The starting design is a nanobody that sits across a mostly helical face of its target, a nuclear transport factor 2 family protein from Cellvibrionaceae, with CDR3 reaching a neighboring strand.

Target: MTPQALVELVTSFYHLFESGNAEAAADLLSEDIEWHNPMPEQIPFGGEYRGRAAVIAYWTELMAALEMGPMEVDQMVAQDDTVVVVGRESSTARSTGKEYQIHWVHLYKITDGKIVYVREYNHTAAMLQAFV

Starting nanobody: QVQLQESGGGLVQAGGSLRLSCAAAGRTISDFLMGWFRQAPGKEREFVGTMFASRPKTYYADSVKGRFIISRDNAKNTVYLQMNSLKPEDTAVYYCAAVDLLQYSGFSFAYWGQGTQVTVSS

Co-folded model of the target and the binder:
Amino acid sequence: MTPQALVELVTSFYHLFESGNAEAAADLLSEDIEWHNPMPEQIPFGGEYRGRAAVIAYWTELMAALEMGPMEVDQMVAQDDTVVVVGRESSTARSTGKEYQIHWVHLYKITDGKIVYVREYNHTAAMLQAFV
Amino acid sequence: QVQLQESGGGLVQAGGSLRLSCAAAGRTISDFLMGWFRQAPGKEREFVGTMFASRPKTYYADSVKGRFIISRDNAKNTVYLQMNSLKPEDTAVYYCAAVDLLQYSGFSFAYWGQGTQVTVSS
């Protein structure tokens, strides 16, 4: 895929997810998707997920734990099968009512027009403060 | 930069059909992720659907799926929204919007038309 096609896929993925179209967003994932979001134990979501069903369940847990603010995508770098995205978010932990603001990095691997691998790199120390 | 202008809005009875056009100028629509949005009075703007530039793939909001069809004509540099089986709930200002796929930053729908009013009477 060209860099433009890779960027389009990931941009569409974010937009579909943020607009509440989870089934459409999941269609952009491979059936064997690997999704990684390492988190400390005190945060009630995160870890490793394999397959669309597990990722959708993770998204459900995420939305149950957070009142999510809008994601802001600052930059994308696309090469070969990989897209690296730099962005920001502000969200509120529902359990405490406390806000956090972070910058994040997401790494995507793409094969045959589907996302096959995602790894989130979050500022977990800043997020943890909202859950304690 | 790309300039977007919608047309084809109007008054239509429930159950009717309408086709909106979004003409682009300045740049080719093949460089953009194109989308349609709408905003009803007193409500937030909502996603209607999107169409990939790189392949024949479209996605729709659940509320319009099966009734609305997005298409494009690259030779005319125009994107269309065919709206069928219209309901009063579809009454809104409809906007076309674009994400520039050739930029290294700002991957949001940053380019918007002025909108076209669609009114569906019962």

All structures and binding outcomes here are computed predictions, not measurements. Numbering is sequential along each chain rather than by an antibody scheme.

In CDR2, binder Phe52, Ala53 and Ser54 gather around target Glu8, while binder Tyr59 covers target Leu16 and Leu28. In CDR3, binder Leu101 rests against target Gln4 and Glu8. Each design makes substitutions in the reference, the best nanobody so far.

Is the R55Y, Y104V variant an upgrade or a downgrade for binding?

Result: A predicted upgrade, and the new reference. Binder Arg55 hydrogen-bonds to the backbone of target Gly113, whereas its replacement only grazes target Met1 and Ala5. Binder Val104 loses the tyrosine's backbone hydrogen bond with target Met76. Elsewhere, binder Asp62 gains a backbone hydrogen bond to target Asn21. These mixed changes do not explain the gain, and neither substitution can be credited alone.

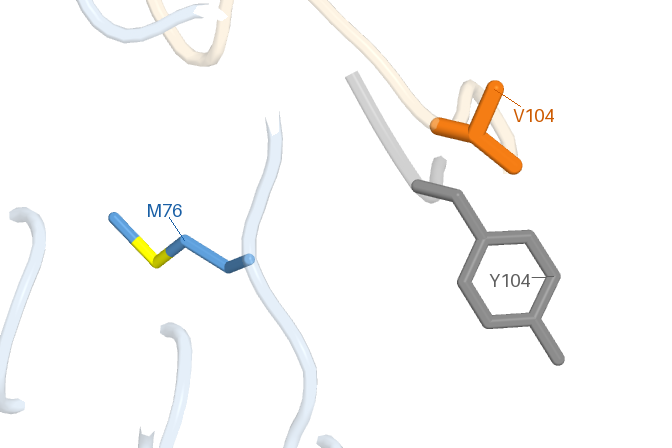
Y104V beside target Met76, with the old side chain gray, the new one orange and the target blue. These views use one predicted model apiece and draw its polar contacts as dashes; only those that persist from model to model count as bonds in the text.

Is binding impaired by S105R with G106S?

Result: No, it is predicted to improve, and both substitutions are carried forward. The nanobody shifts, and the backbone hydrogen bond with target Val73 passes from binder position 106 to 105. Binder Val104 now packs against target Met76, and binder Phe107 trades target Val7 for Thr11. Together, the substitutions may seat CDR3 better along the strand.

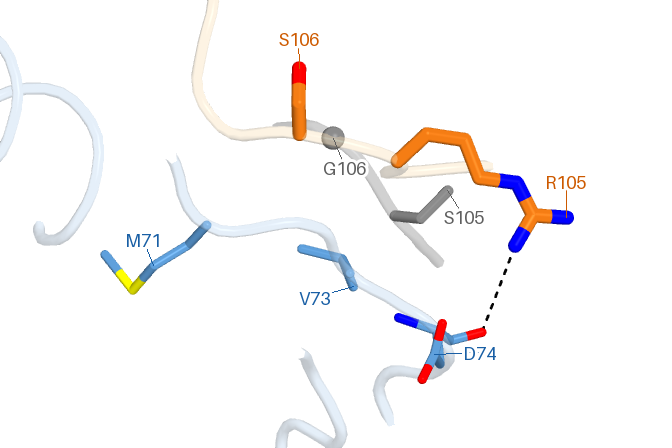
S105R and G106S near target Met71, Val73 and Asp74, with the old binder overlaid on the new pose.

Is S54P a good idea or a bad idea for binding?

Result: A bad idea; predicted binding drops sharply, and the reference stands. Binder Ser54 touches target Ala5 and hydrogen-bonds to target Glu8 through both backbone and side chain. Proline has neither an amide hydrogen nor a hydroxyl to offer that carboxylate, which may be why the variant cannot be placed reliably.

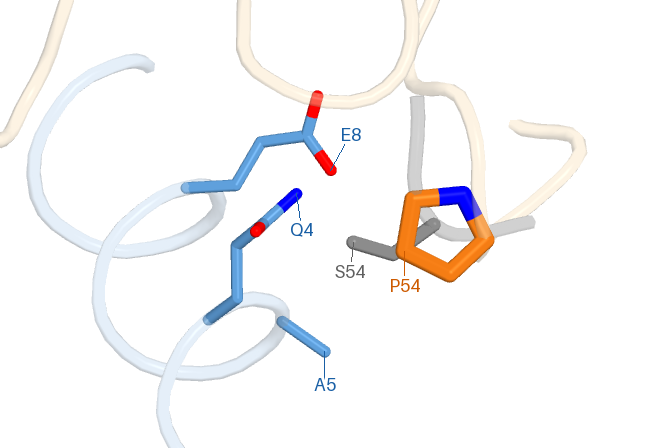
S54P overlaid on the earlier pose, near target Gln4, Ala5 and Glu8.

Does A53K help or hurt?

Result: It hurts predicted binding badly, so alanine stays. The backbone of binder Ala53 hydrogen-bonds to target Glu8, and with lysine no dependable pose emerges. Although lysine could complement the acid's charge, its length may be hard to accommodate here.

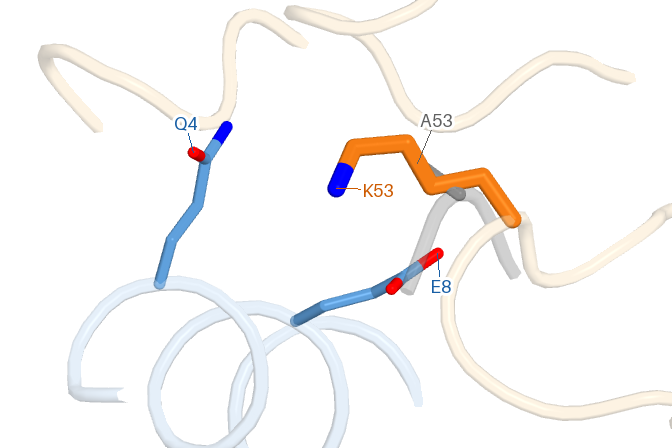
A53K with target Gln4 and Glu8.

Is the V104L, R105S variant going to bind the target worse?

Result: Yes, far worse in the model, and it is dropped. In the reference, binder Val104 meets target Met76 and binder Arg105 pairs backbones with target Val73. The variant's placement is uncertain; either substitution, or both, could disturb this fit along the strand.

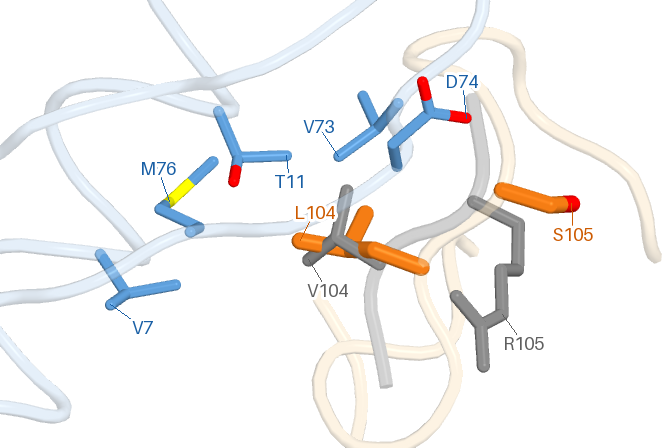
V104L and R105S with target Val73, Asp74 and Met76.

Is F52Y with L101Y an upgrade or a downgrade?

Result: A large predicted downgrade, leaving the reference unchanged. Binder Phe52 lies against target Glu8, Leu9, Ser12 and Leu28, and binder Leu101 against target Gln4 and Glu8. The variant has no trustworthy pose. A buried hydroxyl at 52 or extra bulk at 101 could be responsible, but this design cannot separate them.

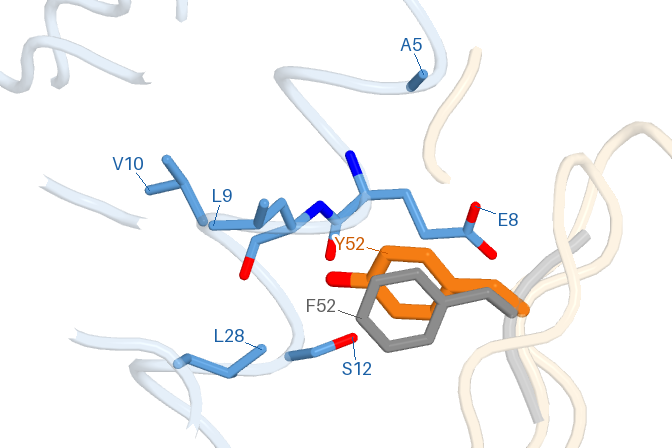
F52Y overlaid on the earlier pose, near target Glu8, Leu9, Ser12 and Leu28.

Is binding impaired by L101R?

Result: Yes, severely, according to the prediction, so leucine stays. Arginine might seem a natural partner for target Glu8, yet the model finds no convincing arrangement. Binder Leu101 probably suits the nonpolar stems of target Gln4 and Glu8 better than a long, charged side chain does.

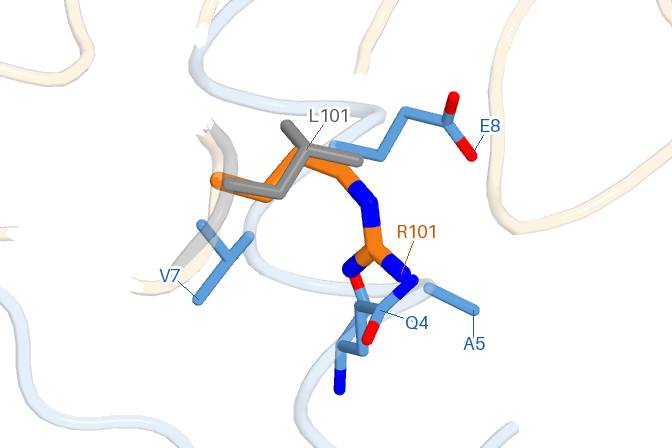
L101R overlaid on the earlier pose, near target Gln4, Val7 and Glu8.

What about L101F: good idea or bad idea?

Result: Bad idea; computed binding falls steeply, and the reference holds. Binder Phe101 keeps target Glu8 but exchanges target Gln4 for Thr11, while binder Leu102 picks up that glutamine. Hydrophobicity alone seems insufficient here, and leucine's size and shape probably matter.

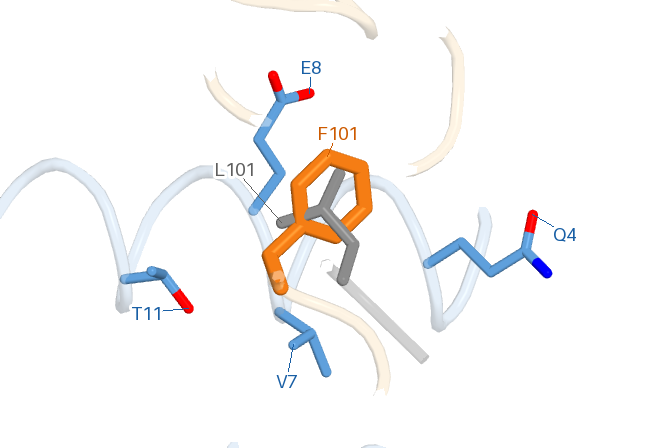
L101F with target Gln4, Val7, Glu8 and Thr11.

Does A53Y with Y55Q help or hurt?

Result: The pair greatly weakens modeled binding and is discarded. In the reference, binder Ala53 bonds through its backbone to target Glu8, and binder Tyr55 leans on target Met1. The variant cannot be positioned with confidence. Crowding at 53 would fit the lysine result, though Y55Q may contribute.

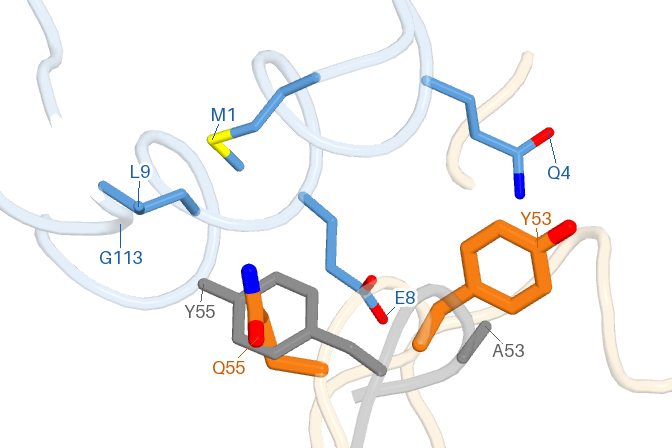
A53Y and Y55Q overlaid on the earlier pose, near target Met1, Gln4, Glu8 and Gly113.

Will the Y59S, F107S variant bind worse?

Result: Yes, it is expected to, and neither substitution is kept. Binder Tyr59 covers target Leu16, Ala24 and Leu28 and hydrogen-bonds to target Asp27; serine hardly reaches this patch. At binder position 107, serine retains target Thr11 and Val73 but loses target Tyr14, His15, Glu18 and Met71. The backbone bond from binder Arg105 to target Val73 also disappears. Reduced packing at either site is a plausible cause.

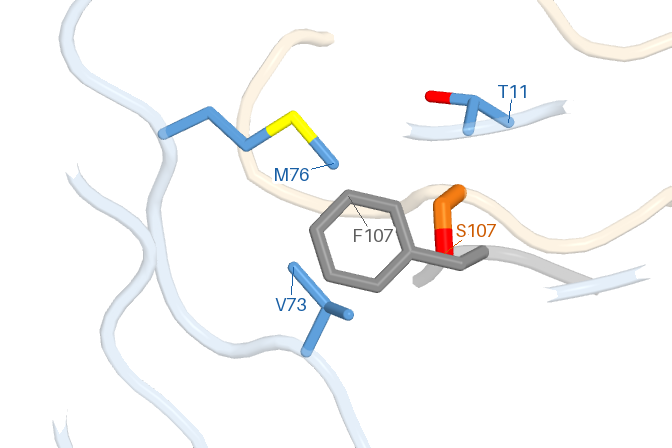
F107S near target Thr11, Val73 and Met76, with the old binder overlaid on the new pose.

For binding, is V99I an upgrade or a downgrade?

Result: A large predicted upgrade, which becomes the reference. Binder Val99 only brushes target Thr11, whereas isoleucine packs against it. The extra carbon probably fills a small gap beside the helix while preserving valine's branched, nonpolar character.

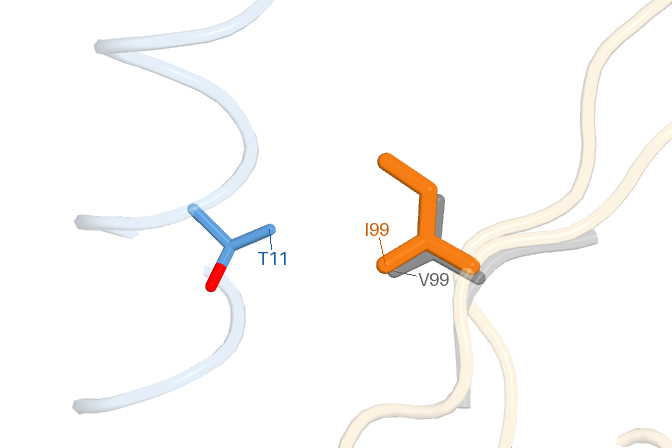
V99I with target Thr11.

Is binding impaired by S106G with F109Y?

Result: Yes, modeled binding weakens, so the reference stays. Binder position 106 still skims target Met71 and Val73, and binder Tyr109 meets target His15 as phenylalanine does. Binder Arg105 loses a hydrogen bond to the backbone of target Asp74. Glycine's flexibility or the added hydroxyl might matter, but the contacts give no clear explanation.

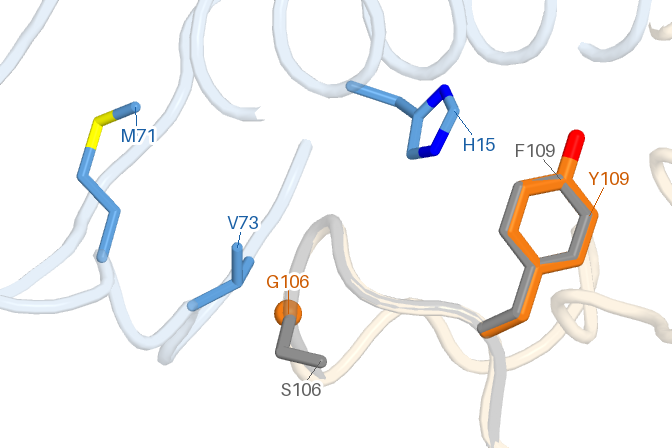
S106G and F109Y with target His15, Met71 and Val73.

Is Y59I a good idea or a bad one?

Result: A good idea; predicted affinity rises, and this becomes the reference. Binder Ile59 keeps target Leu16 and Leu28 while giving up target Ala24 and the hydrogen bond to target Asp27. Elsewhere, binder Ser54 gains a hydrogen bond to target Gln4, and binder Lys57 no longer sits near the like charge of target Lys114. Covering the leucines appears to matter more than tyrosine's polar contact. Binder Arg105 loses its bond to target Asp74 here too, so that bond seems dispensable.

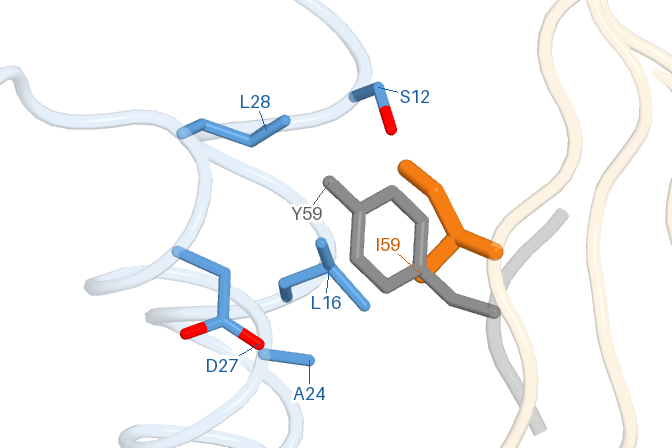
Y59I with target Leu16, Ala24, Asp27 and Leu28.

Does F52M help or hurt?

Result: It hurts predicted binding, and phenylalanine remains. Binder Met52 keeps target Glu8 and Leu9 but swaps target Ser12 for Ala5, and binder Leu101 loses target Gln4. A flat, rigid ring probably covers this stretch of helix better than a flexible chain.

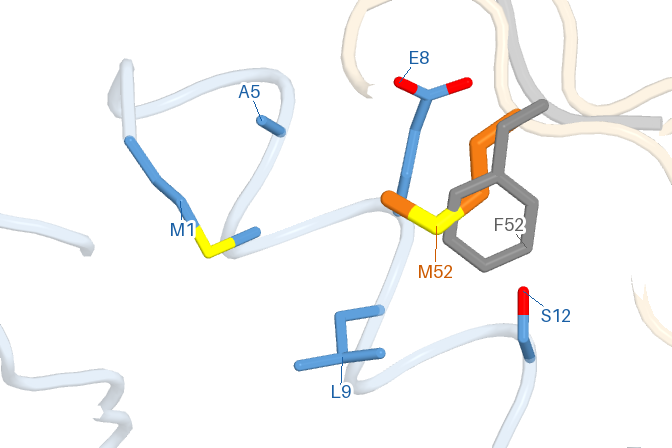
F52M with target Ala5, Glu8, Leu9 and Ser12.

Is the R105N variant going to bind worse?

Result: Yes, much worse by prediction, so arginine is retained. Binder Asn105 rests against target Asp74 but lacks the backbone hydrogen bond with target Val73. Although that bond involves only main-chain atoms, the side chain may influence whether the loop can form it.

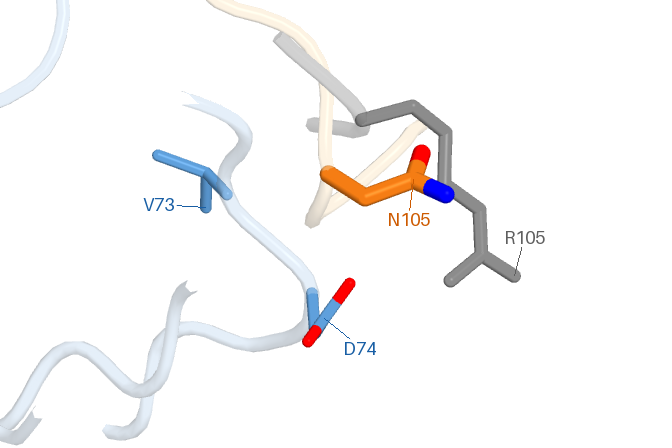
R105N with target Val73 and Asp74.

On the current reference, is S54P an upgrade or a downgrade?

Result: Again a large predicted downgrade, and it is not kept. Binder Ser54 now hydrogen-bonds to target Gln4 as well as Glu8. Proline once more leaves the pose unresolved, consistent with a need for hydrogen-bond donors here.

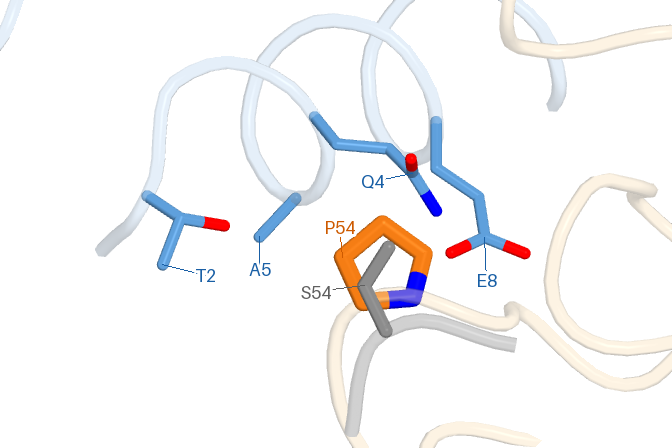
S54P overlaid on the earlier pose, near target Thr2, Gln4, Ala5 and Glu8.

Is binding impaired by S30W?

Result: Yes, computed binding declines, and serine stays. Binder position 30 keeps its backbone hydrogen bond to target Gln4, but the large ring adds no packing. Binder Leu33 loses target Glu8, and binder Ser54 trades its hydrogen bond with target Gln4 for one to the backbone of target Ala5. Tryptophan may unsettle its neighbors without offering anything in return.

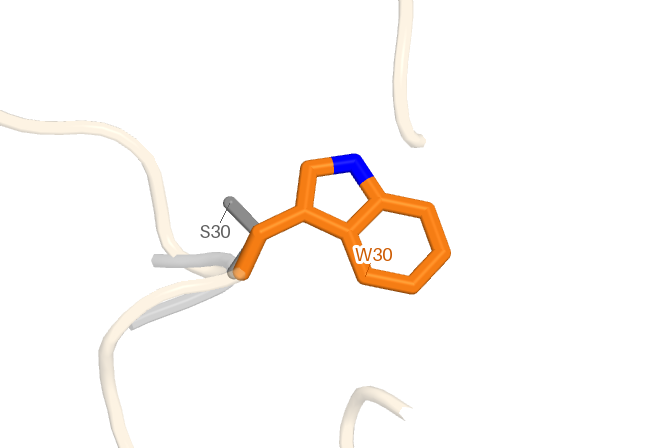
S30W, with no target residue close enough to be drawn.

The best design overall carries R55Y, Y59I, V99I, Y104V, S105R and G106S. It is predicted to bind far better than the start, and its interface is modeled with confidence.

Final nanobody: QVQLQESGGGLVQAGGSLRLSCAAAGRTISDFLMGWFRQAPGKEREFVGTMFASYPKTIYADSVKGRFIISRDNAKNTVYLQMNSLKPEDTAVYYCAAIDLLQVRSFSFAYWGQGTQVTVSS

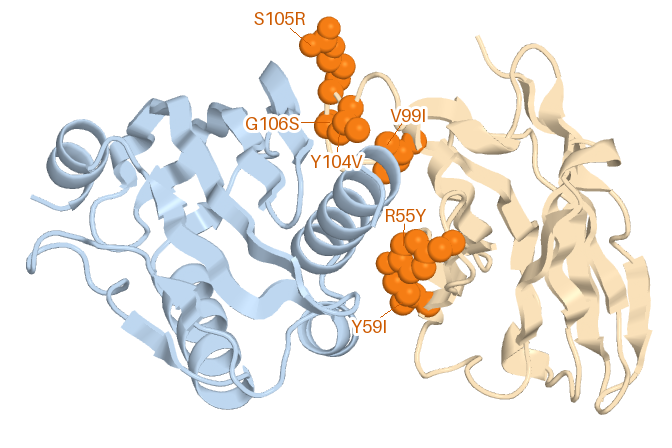
The whole final complex, with the target pale blue, the binder pale orange and side chains that differ from the start as orange spheres.

Against this target's helices, the predictions favor closely fitted nonpolar side chains: binder Phe52 over target Glu8, Leu9 and Ser12, binder Ile59 on target Leu16 and Leu28, binder Ile99 against target Thr11, and binder Leu101 beside target Gln4 and Glu8. They also favor small residues that donate hydrogen bonds to target Glu8, as binder Ala53 and Ser54 do.

Along the strand, they favor binder Arg105 pairing backbones with target Val73. Binder Val104 on target Met76 and binder Phe107 spanning helix and strand complete that surface, though neither is tested alone.

The predictions argue against proline at binder position 54, bulky residues at 30 or 53, methionine at 52, aromatic residues or arginine at 101, asparagine at 105, and shrinking both 59 and 107 to serine.